# Design review: nanobody variants against Q75QN6

The target is the protein with UniProt accession Q75QN6: KPSMIQENLFIGGGLAARSIYTLQHLGITHVLCLCANEIGQSDTQYPDLFEYQNFSITDDEDSNIESIFQEALDFIKHGEETGGKILVHCFEGRSRSATVVLAYLMLQKKLTLLEAWSKLRKVHRRAQPNDGFARILINLDKKCHG

The starting nanobody, numbered sequentially rather than by an antibody scheme: EVQLLESGGGLVQPGGSLRLSCAASGFTFSSYWMYWVRQAPGKGPEWVSTISYGGGSTPYADSVKGRFTISRDNSKNTLYLQMNSLRAEDTAVYYCAKYGSSKRTYGMDYRGQGTLVTVSS

Predicted starting complex, target first:
């Protein structure tokens, strides 16, 4: 099941992304997928029901996930501005999706990393960015809050 | 090169109807969600309606629900907005748009020059 971070923003894994009935009942209209190359069947995407933004980011400590932060945030903002609700997901719903959600909370909602982490963990206990992603987020926090 | 050309605007009395069209070229129209946005004089842009690739999803802003109908014809690369029961507050320049997803156009909406709708008694 996707976890609700705020009224228009949700996080989950591959199972959440495939739970189409649940997504429709939640009012999800936009799906940000971080694991496009890992999804085994193309039938896990329904482009007439949801607008997708797809990335293929590996869950490795040296993956440059920061390179897609701006595009991911722009997509979330796009969904918000067009009356929609957004699911951010990766395969496990643990590392990549959590990292992007934390970056969104820090960059767009102006939270510190500690504040964003606390907010996310309250609703999504699976959240656990890998060590490389955590370092990226710590550096981002220093840049934003000095 | 993405091109969007809106047409069908004009002067209409309150309660009247207009049908807007948007001719699209330079991209695979059937692969994109399409949007109508409007901008009233002195105001910022306002989202009006969205339509999915095949028309399976057509959300509307609360201000236009029940009065406006978005549609598309993928064989003609054309987006439509049927506007009924028009009100003075619907006066605006109307734009069709798509969301950009290429690396070069991150987060950019592409829109045309717009078509003016004036609702005045």

All structures and outcomes here are computed, so each ranking reflects a prediction of the interface and not a laboratory measurement.

## 1. Tyr99 to Met

Mutating Tyr99 to Met in the nanobody's CDR3 is expected to reduce affinity sharply. The tyrosine lies against the target's helical residues Phe75 and His78 and hydrogen-bonds to the Phe75 backbone. With methionine, the nanobody has no reliable placement, perhaps because a flexible chain supplies neither the flat ring nor the hydrogen-bond donor. The starting design remains the parent sequence.

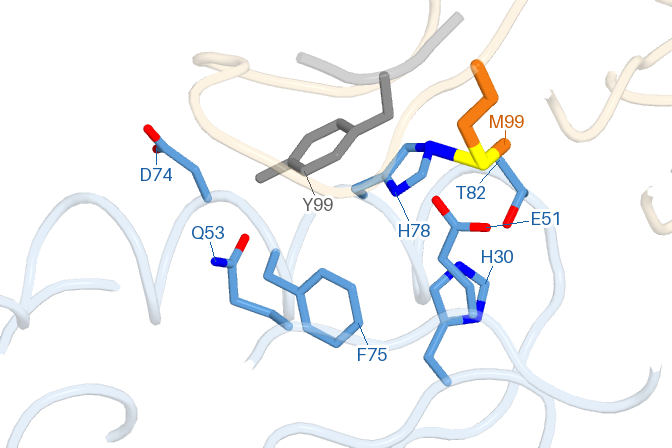
Tyr99 to Met, with the old side chain in gray, the new one in orange and target residues, including Phe75 and His78, in blue. Here and below, any dashes link polar atoms that lie close in one sampled model; some don't hold up in repeat predictions, and the text doesn't count them.

## 2. Tyr99 to Trp

The variant that changes Tyr99 to Trp ranks better than the parent sequence. Tryptophan keeps the contacts with target Phe75 and His78, adds Asp74, and hydrogen-bonds to Gln53 in place of the Phe75 backbone. The larger ring probably covers the helix more fully, outweighing a lost bond between the binder's Gly56 backbone and target Asp48. Trp99 is carried forward.

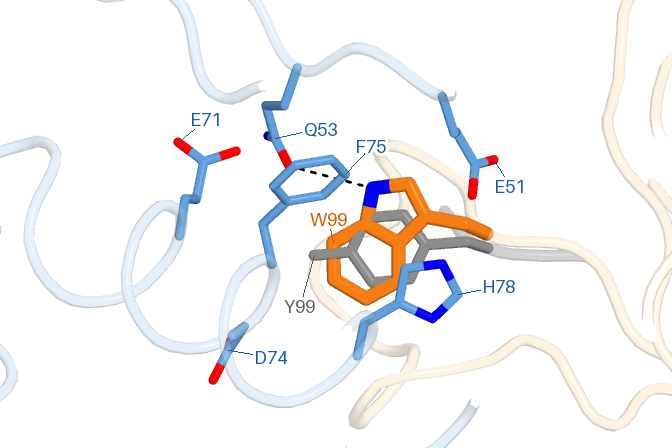
Tyr99 to Trp, with target residues including Gln53, Asp74, Phe75 and His78.

## 3. Met108 to Ile

Changing Met108 to Ile in CDR3 is expected to give a much weaker binder. Methionine rests against target His78, whereas the variant yields no dependable model of the complex. Isoleucine is shorter and branches near the backbone, so it may fit this space poorly. Met108 stays.

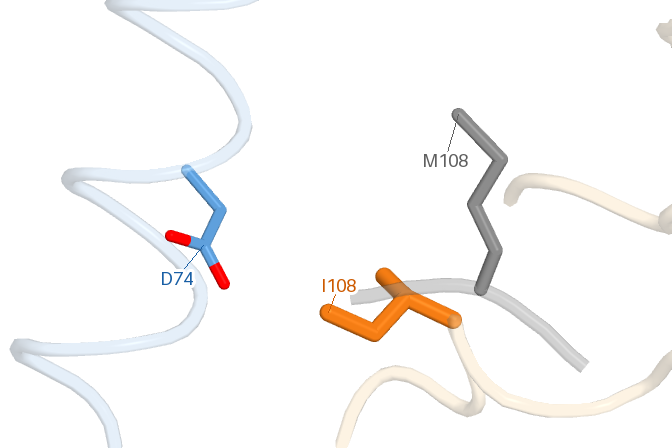
Met108 to Ile, with the old binder laid onto the new pose and target Asp74 drawn.

## 4. Pro59 to Gln

Mutating Pro59 to Gln in CDR2 leaves the ranking about the same. Proline has no consistent contact with the target, and glutamine only grazes its Thr29, Thr82 and Gly83. Elsewhere, binder Gly56 and Ser57 gain hydrogen bonds to target Asp48, and binder Tyr106 meets target Glu81. These additions bring no clear predicted benefit, and the mutation is not kept.

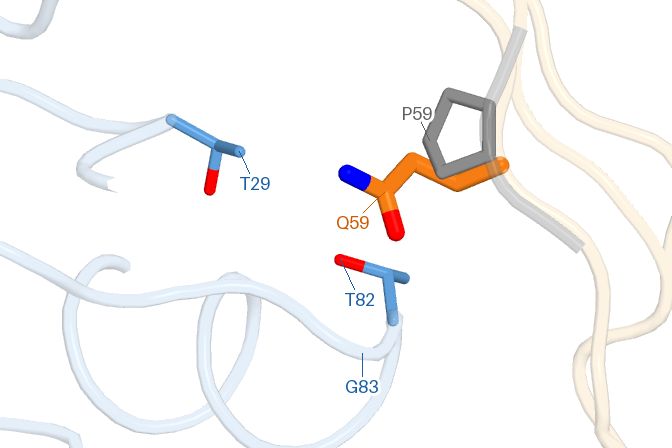
Pro59 to Gln, with target Thr29, Thr82 and Gly83.

## 5. Gly56 to Tyr

With the CDR2 mutation Gly56 to Tyr, the design ranks far worse. Glycine only brushes target Asp48 in the parent sequence, yet the variant cannot be placed with confidence. So light a contact does not explain the loss; the loop may need glycine's small size or backbone freedom. Gly56 is retained.

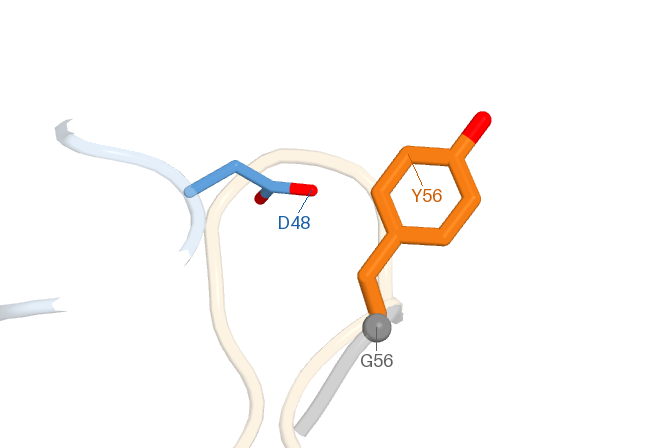
Gly56 to Tyr, with target Asp48.

## 6. Ser52 to Tyr

A large drop in affinity is expected from Ser52 to Tyr, also in CDR2. Serine sits against target Asp48 and hydrogen-bonds to both its side chain and its backbone. Tyrosine also has a hydroxyl, but holds it much farther out on a ring that probably crowds the site. The variant's binding position is uncertain, and Ser52 stays.

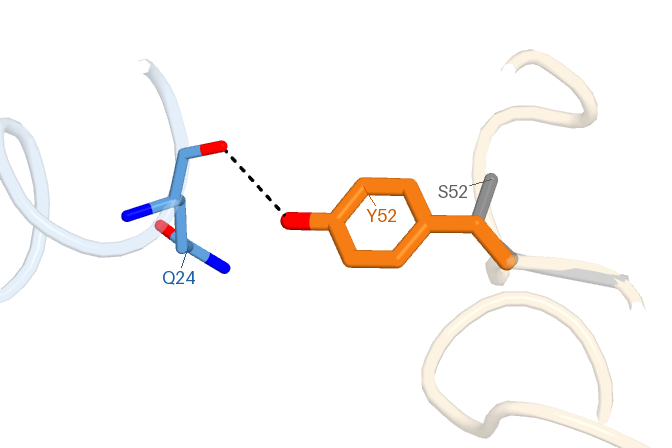
Ser52 to Tyr, with the old binder superimposed on the new pose and target Gln24 drawn.

## 7. Pro59 to His

Changing Pro59 to His is expected to leave affinity essentially unchanged. Where proline makes no lasting contact, histidine just reaches target Thr29. Binder Gly56 and Ser57 again gain hydrogen bonds to target Asp48, and binder Tyr106 now touches target Gln53. As with glutamine, extra contacts do not translate into a better rank, so the parent sequence stands.

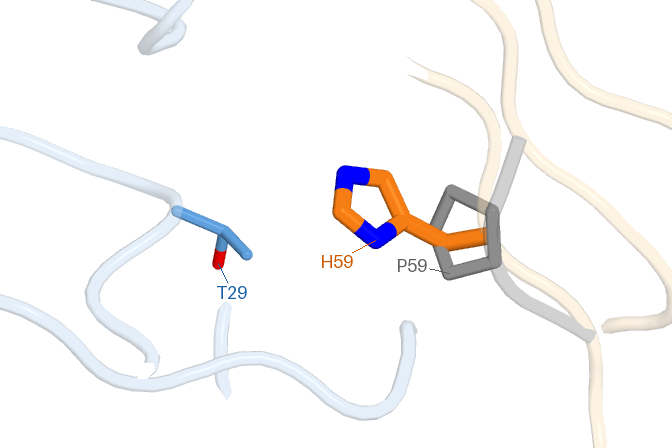
Pro59 to His, with target Thr29.

## 8. Pro59 to Tyr

The Pro59 to Tyr variant is expected to be a much stronger binder. Tyrosine settles against target Thr29, giving this position the steady contact that proline lacks. Binder Gly56 and Ser57 also gain bonds to target Asp48, but those appear with glutamine and histidine too, so they are unlikely to explain the gain alone. The likelier difference is firmer packing of the larger ring against Thr29. Tyr59 joins Trp99 in the parent sequence.

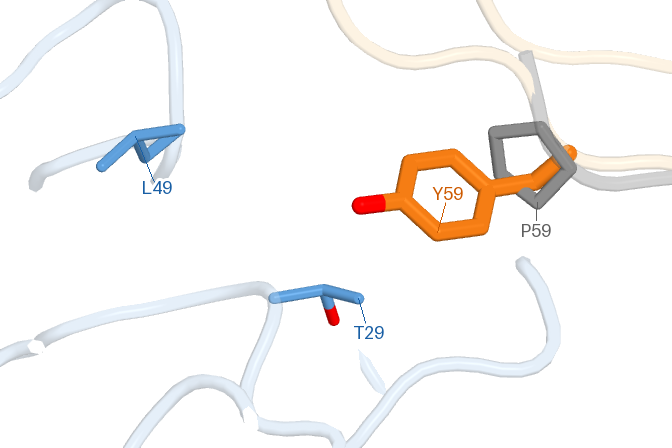
Pro59 to Tyr, with target Thr29 and Leu49.

## 9. Tyr53 to Thr

Mutating Tyr53 to Thr in CDR2 is expected to enhance affinity. Tyrosine leans on target Pro47 and Asp48 without hydrogen bonding. Threonine keeps the Pro47 contact and bonds to Asp48 through both its side chain and its backbone, while the binder's Gly55 backbone gains a bond to the same residue. A small polar side chain seems to let the loop close more snugly around the carboxylate. Thr53 is carried forward.

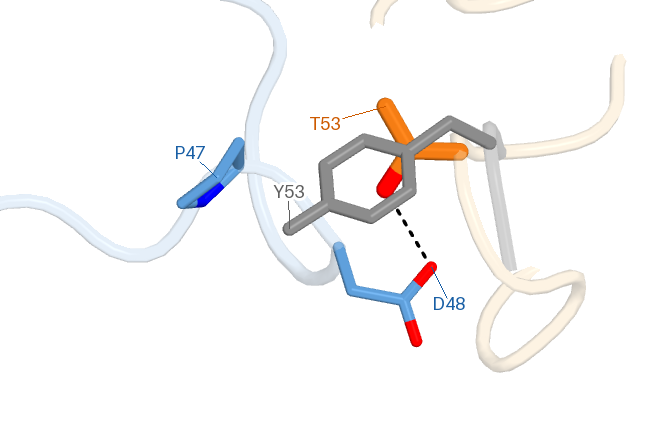
Tyr53 to Thr, with target Pro47 and Asp48.

## 10. Tyr35 to Asn

In CDR1, Tyr35 to Asn ranks far worse than the parent sequence. The tyrosine hydrogen-bonds to target His30, Glu51 and His78 and lies against Glu51, His78 and Thr82, bridging strand and helix. Asparagine is polar but probably too short to span these partners, and no convincing complex is predicted. Tyr35 is kept.

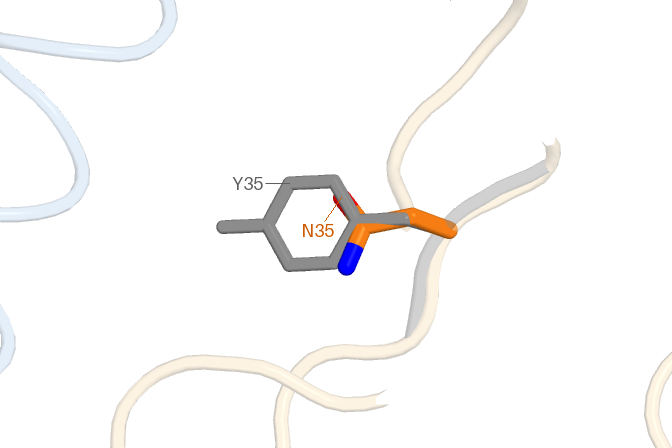
Tyr35 to Asn, with the old binder laid onto the new pose and no target residue near enough to draw.

## 11. Tyr106 to Glu

The CDR3 mutation Tyr106 to Glu is expected to reduce affinity greatly. Tyrosine both touches and hydrogen-bonds to target Glu71, while the variant has no well-defined position on the target. Glutamate removes the ring and the donor, and its negative charge plausibly repels Glu71. The parent sequence keeps Tyr106.

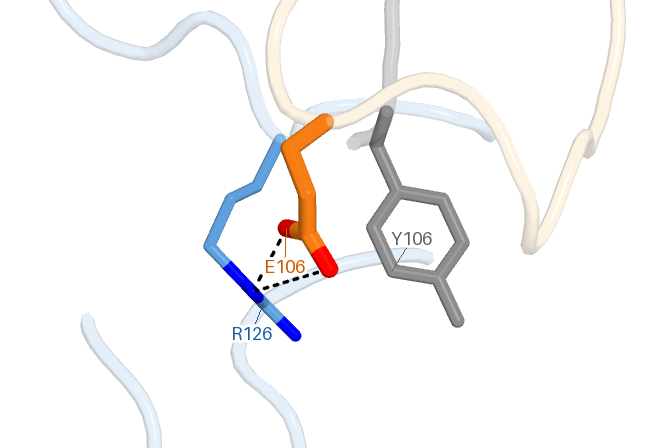
Tyr106 to Glu, with the old binder overlaid on the new pose and target Arg126 drawn.

## 12. Trp99 to Met

A much weaker binder is expected from Trp99 to Met in CDR3. Methionine still contacts target Phe75 and His78 and adds Glu51, but gives up the Asp74 contact and the Gln53 hydrogen bond. Binder Tyr35 loses its bond to target His30, and framework Trp47 loses contact with target Gly83. Binder Tyr106 trades its packing on target Glu71 for Lys77, and binder Met108 reaches target Thr82. Methionine thus fares poorly against both tyrosine and tryptophan, suggesting that a ring here helps seat the wider interface. Trp99 stays.

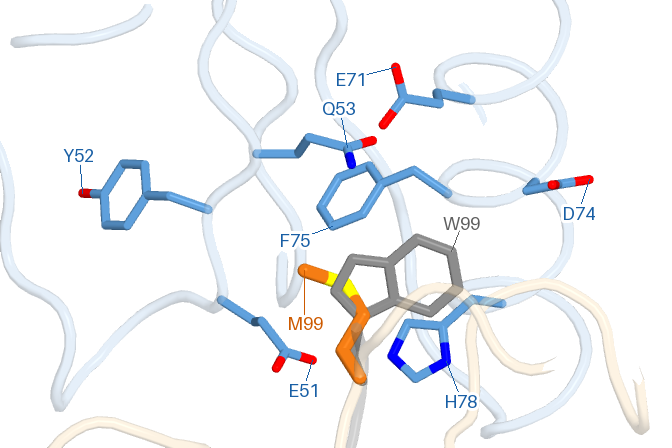
Trp99 to Met, with target residues including Glu51, Gln53, Asp74, Phe75 and His78.

## 13. Trp99 to Arg

Changing Trp99 to Arg makes the design rank far worse. Tryptophan covers target Asp74, Phe75 and His78 and bonds to Gln53, whereas arginine gives no trustworthy arrangement of the two proteins. Although acidic target residues lie nearby, a positive charge apparently cannot replace a broad aromatic face. The mutation is dropped.

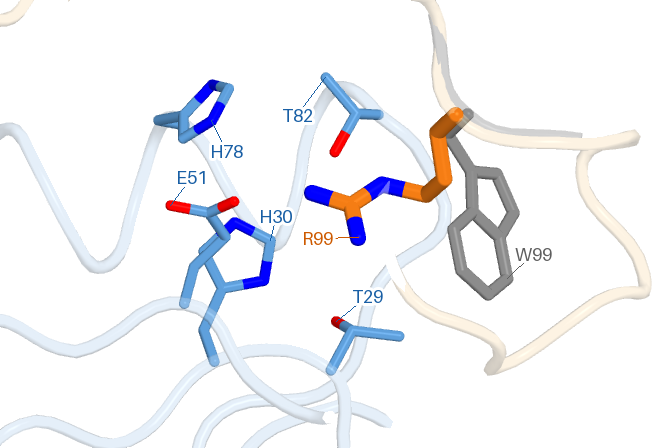
Trp99 to Arg, with the old binder laid onto the new pose and target residues including His30, Glu51 and His78.

## 14. Trp33 to Val

The CDR1 variant Trp33 to Val is expected to be a far weaker binder. Tryptophan spreads across target Thr29, Leu49, Phe50 and Glu51 and hydrogen-bonds to the Pro47 backbone. Valine is hydrophobic too, but has no side-chain donor and is probably too small to cover this surface. The predicted complex becomes unreliable, and Trp33 is retained.

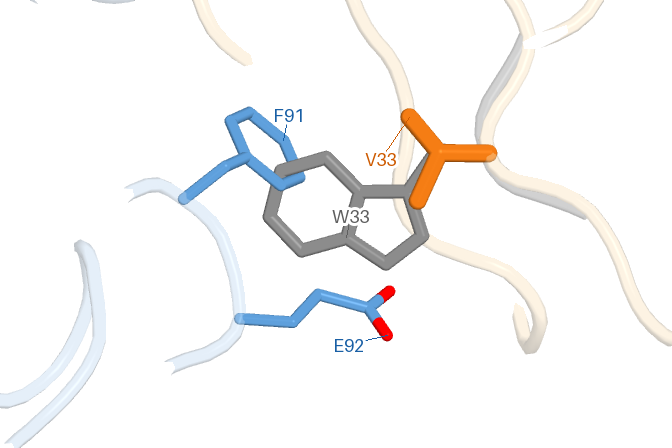
Trp33 to Val, with the old binder superimposed on the new pose and target Phe91 and Glu92 drawn.

## Overall result

The best design is variant 9, which combines Tyr99 to Trp, Pro59 to Tyr and Tyr53 to Thr. It ranks far better than the starting nanobody, and its interface is predicted with confidence.

Its sequence: EVQLLESGGGLVQPGGSLRLSCAASGFTFSSYWMYWVRQAPGKGPEWVSTISTGGGSTYYADSVKGRFTISRDNSKNTLYLQMNSLRAEDTAVYYCAKWGSSKRTYGMDYRGQGTLVTVSS

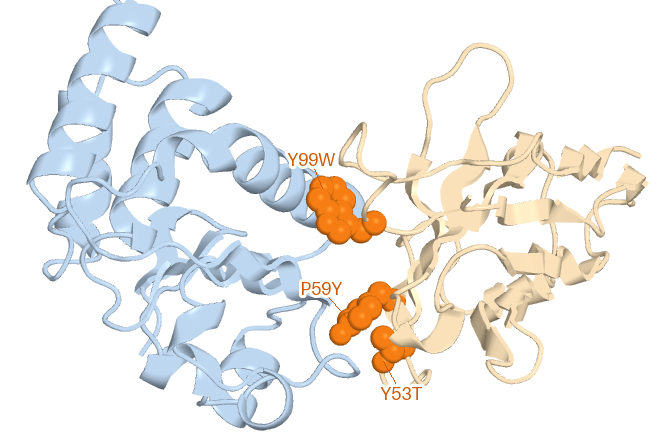
The final complex, with the target in pale blue, the binder in pale orange and the side chains that differ from the start as orange spheres.

## What this target wants from a binder

The predictions favor aromatic side chains that can also hydrogen-bond. Binder Trp33 covers the target's Pro47 to Glu51 stretch, Tyr35 links its His30, Glu51 and His78, and Trp99 and Tyr106 lie along the helix bearing its Glu71 and Phe75. Tryptophan ranks best of the residues tried at binder position 99, and tyrosine best at 59, where it meets target Thr29. Methionine is preferred over isoleucine at 108. Framework Trp47 contacts target Thr82 and Gly83, though no variant tests it.

Around target Asp48, the predictions favor small residues. Binder Ser52, Thr53, Gly54, Gly55, Gly56 and Ser57 surround it with side-chain and backbone hydrogen bonds, and tyrosine ranks below the smaller residue at 52, 53 and 56. The changes to avoid, on these predictions, are adding bulk to that loop, shrinking the aromatics at 33, 35 or 99, and swapping a ring for a charge, as with arginine at 99 or glutamate at 106.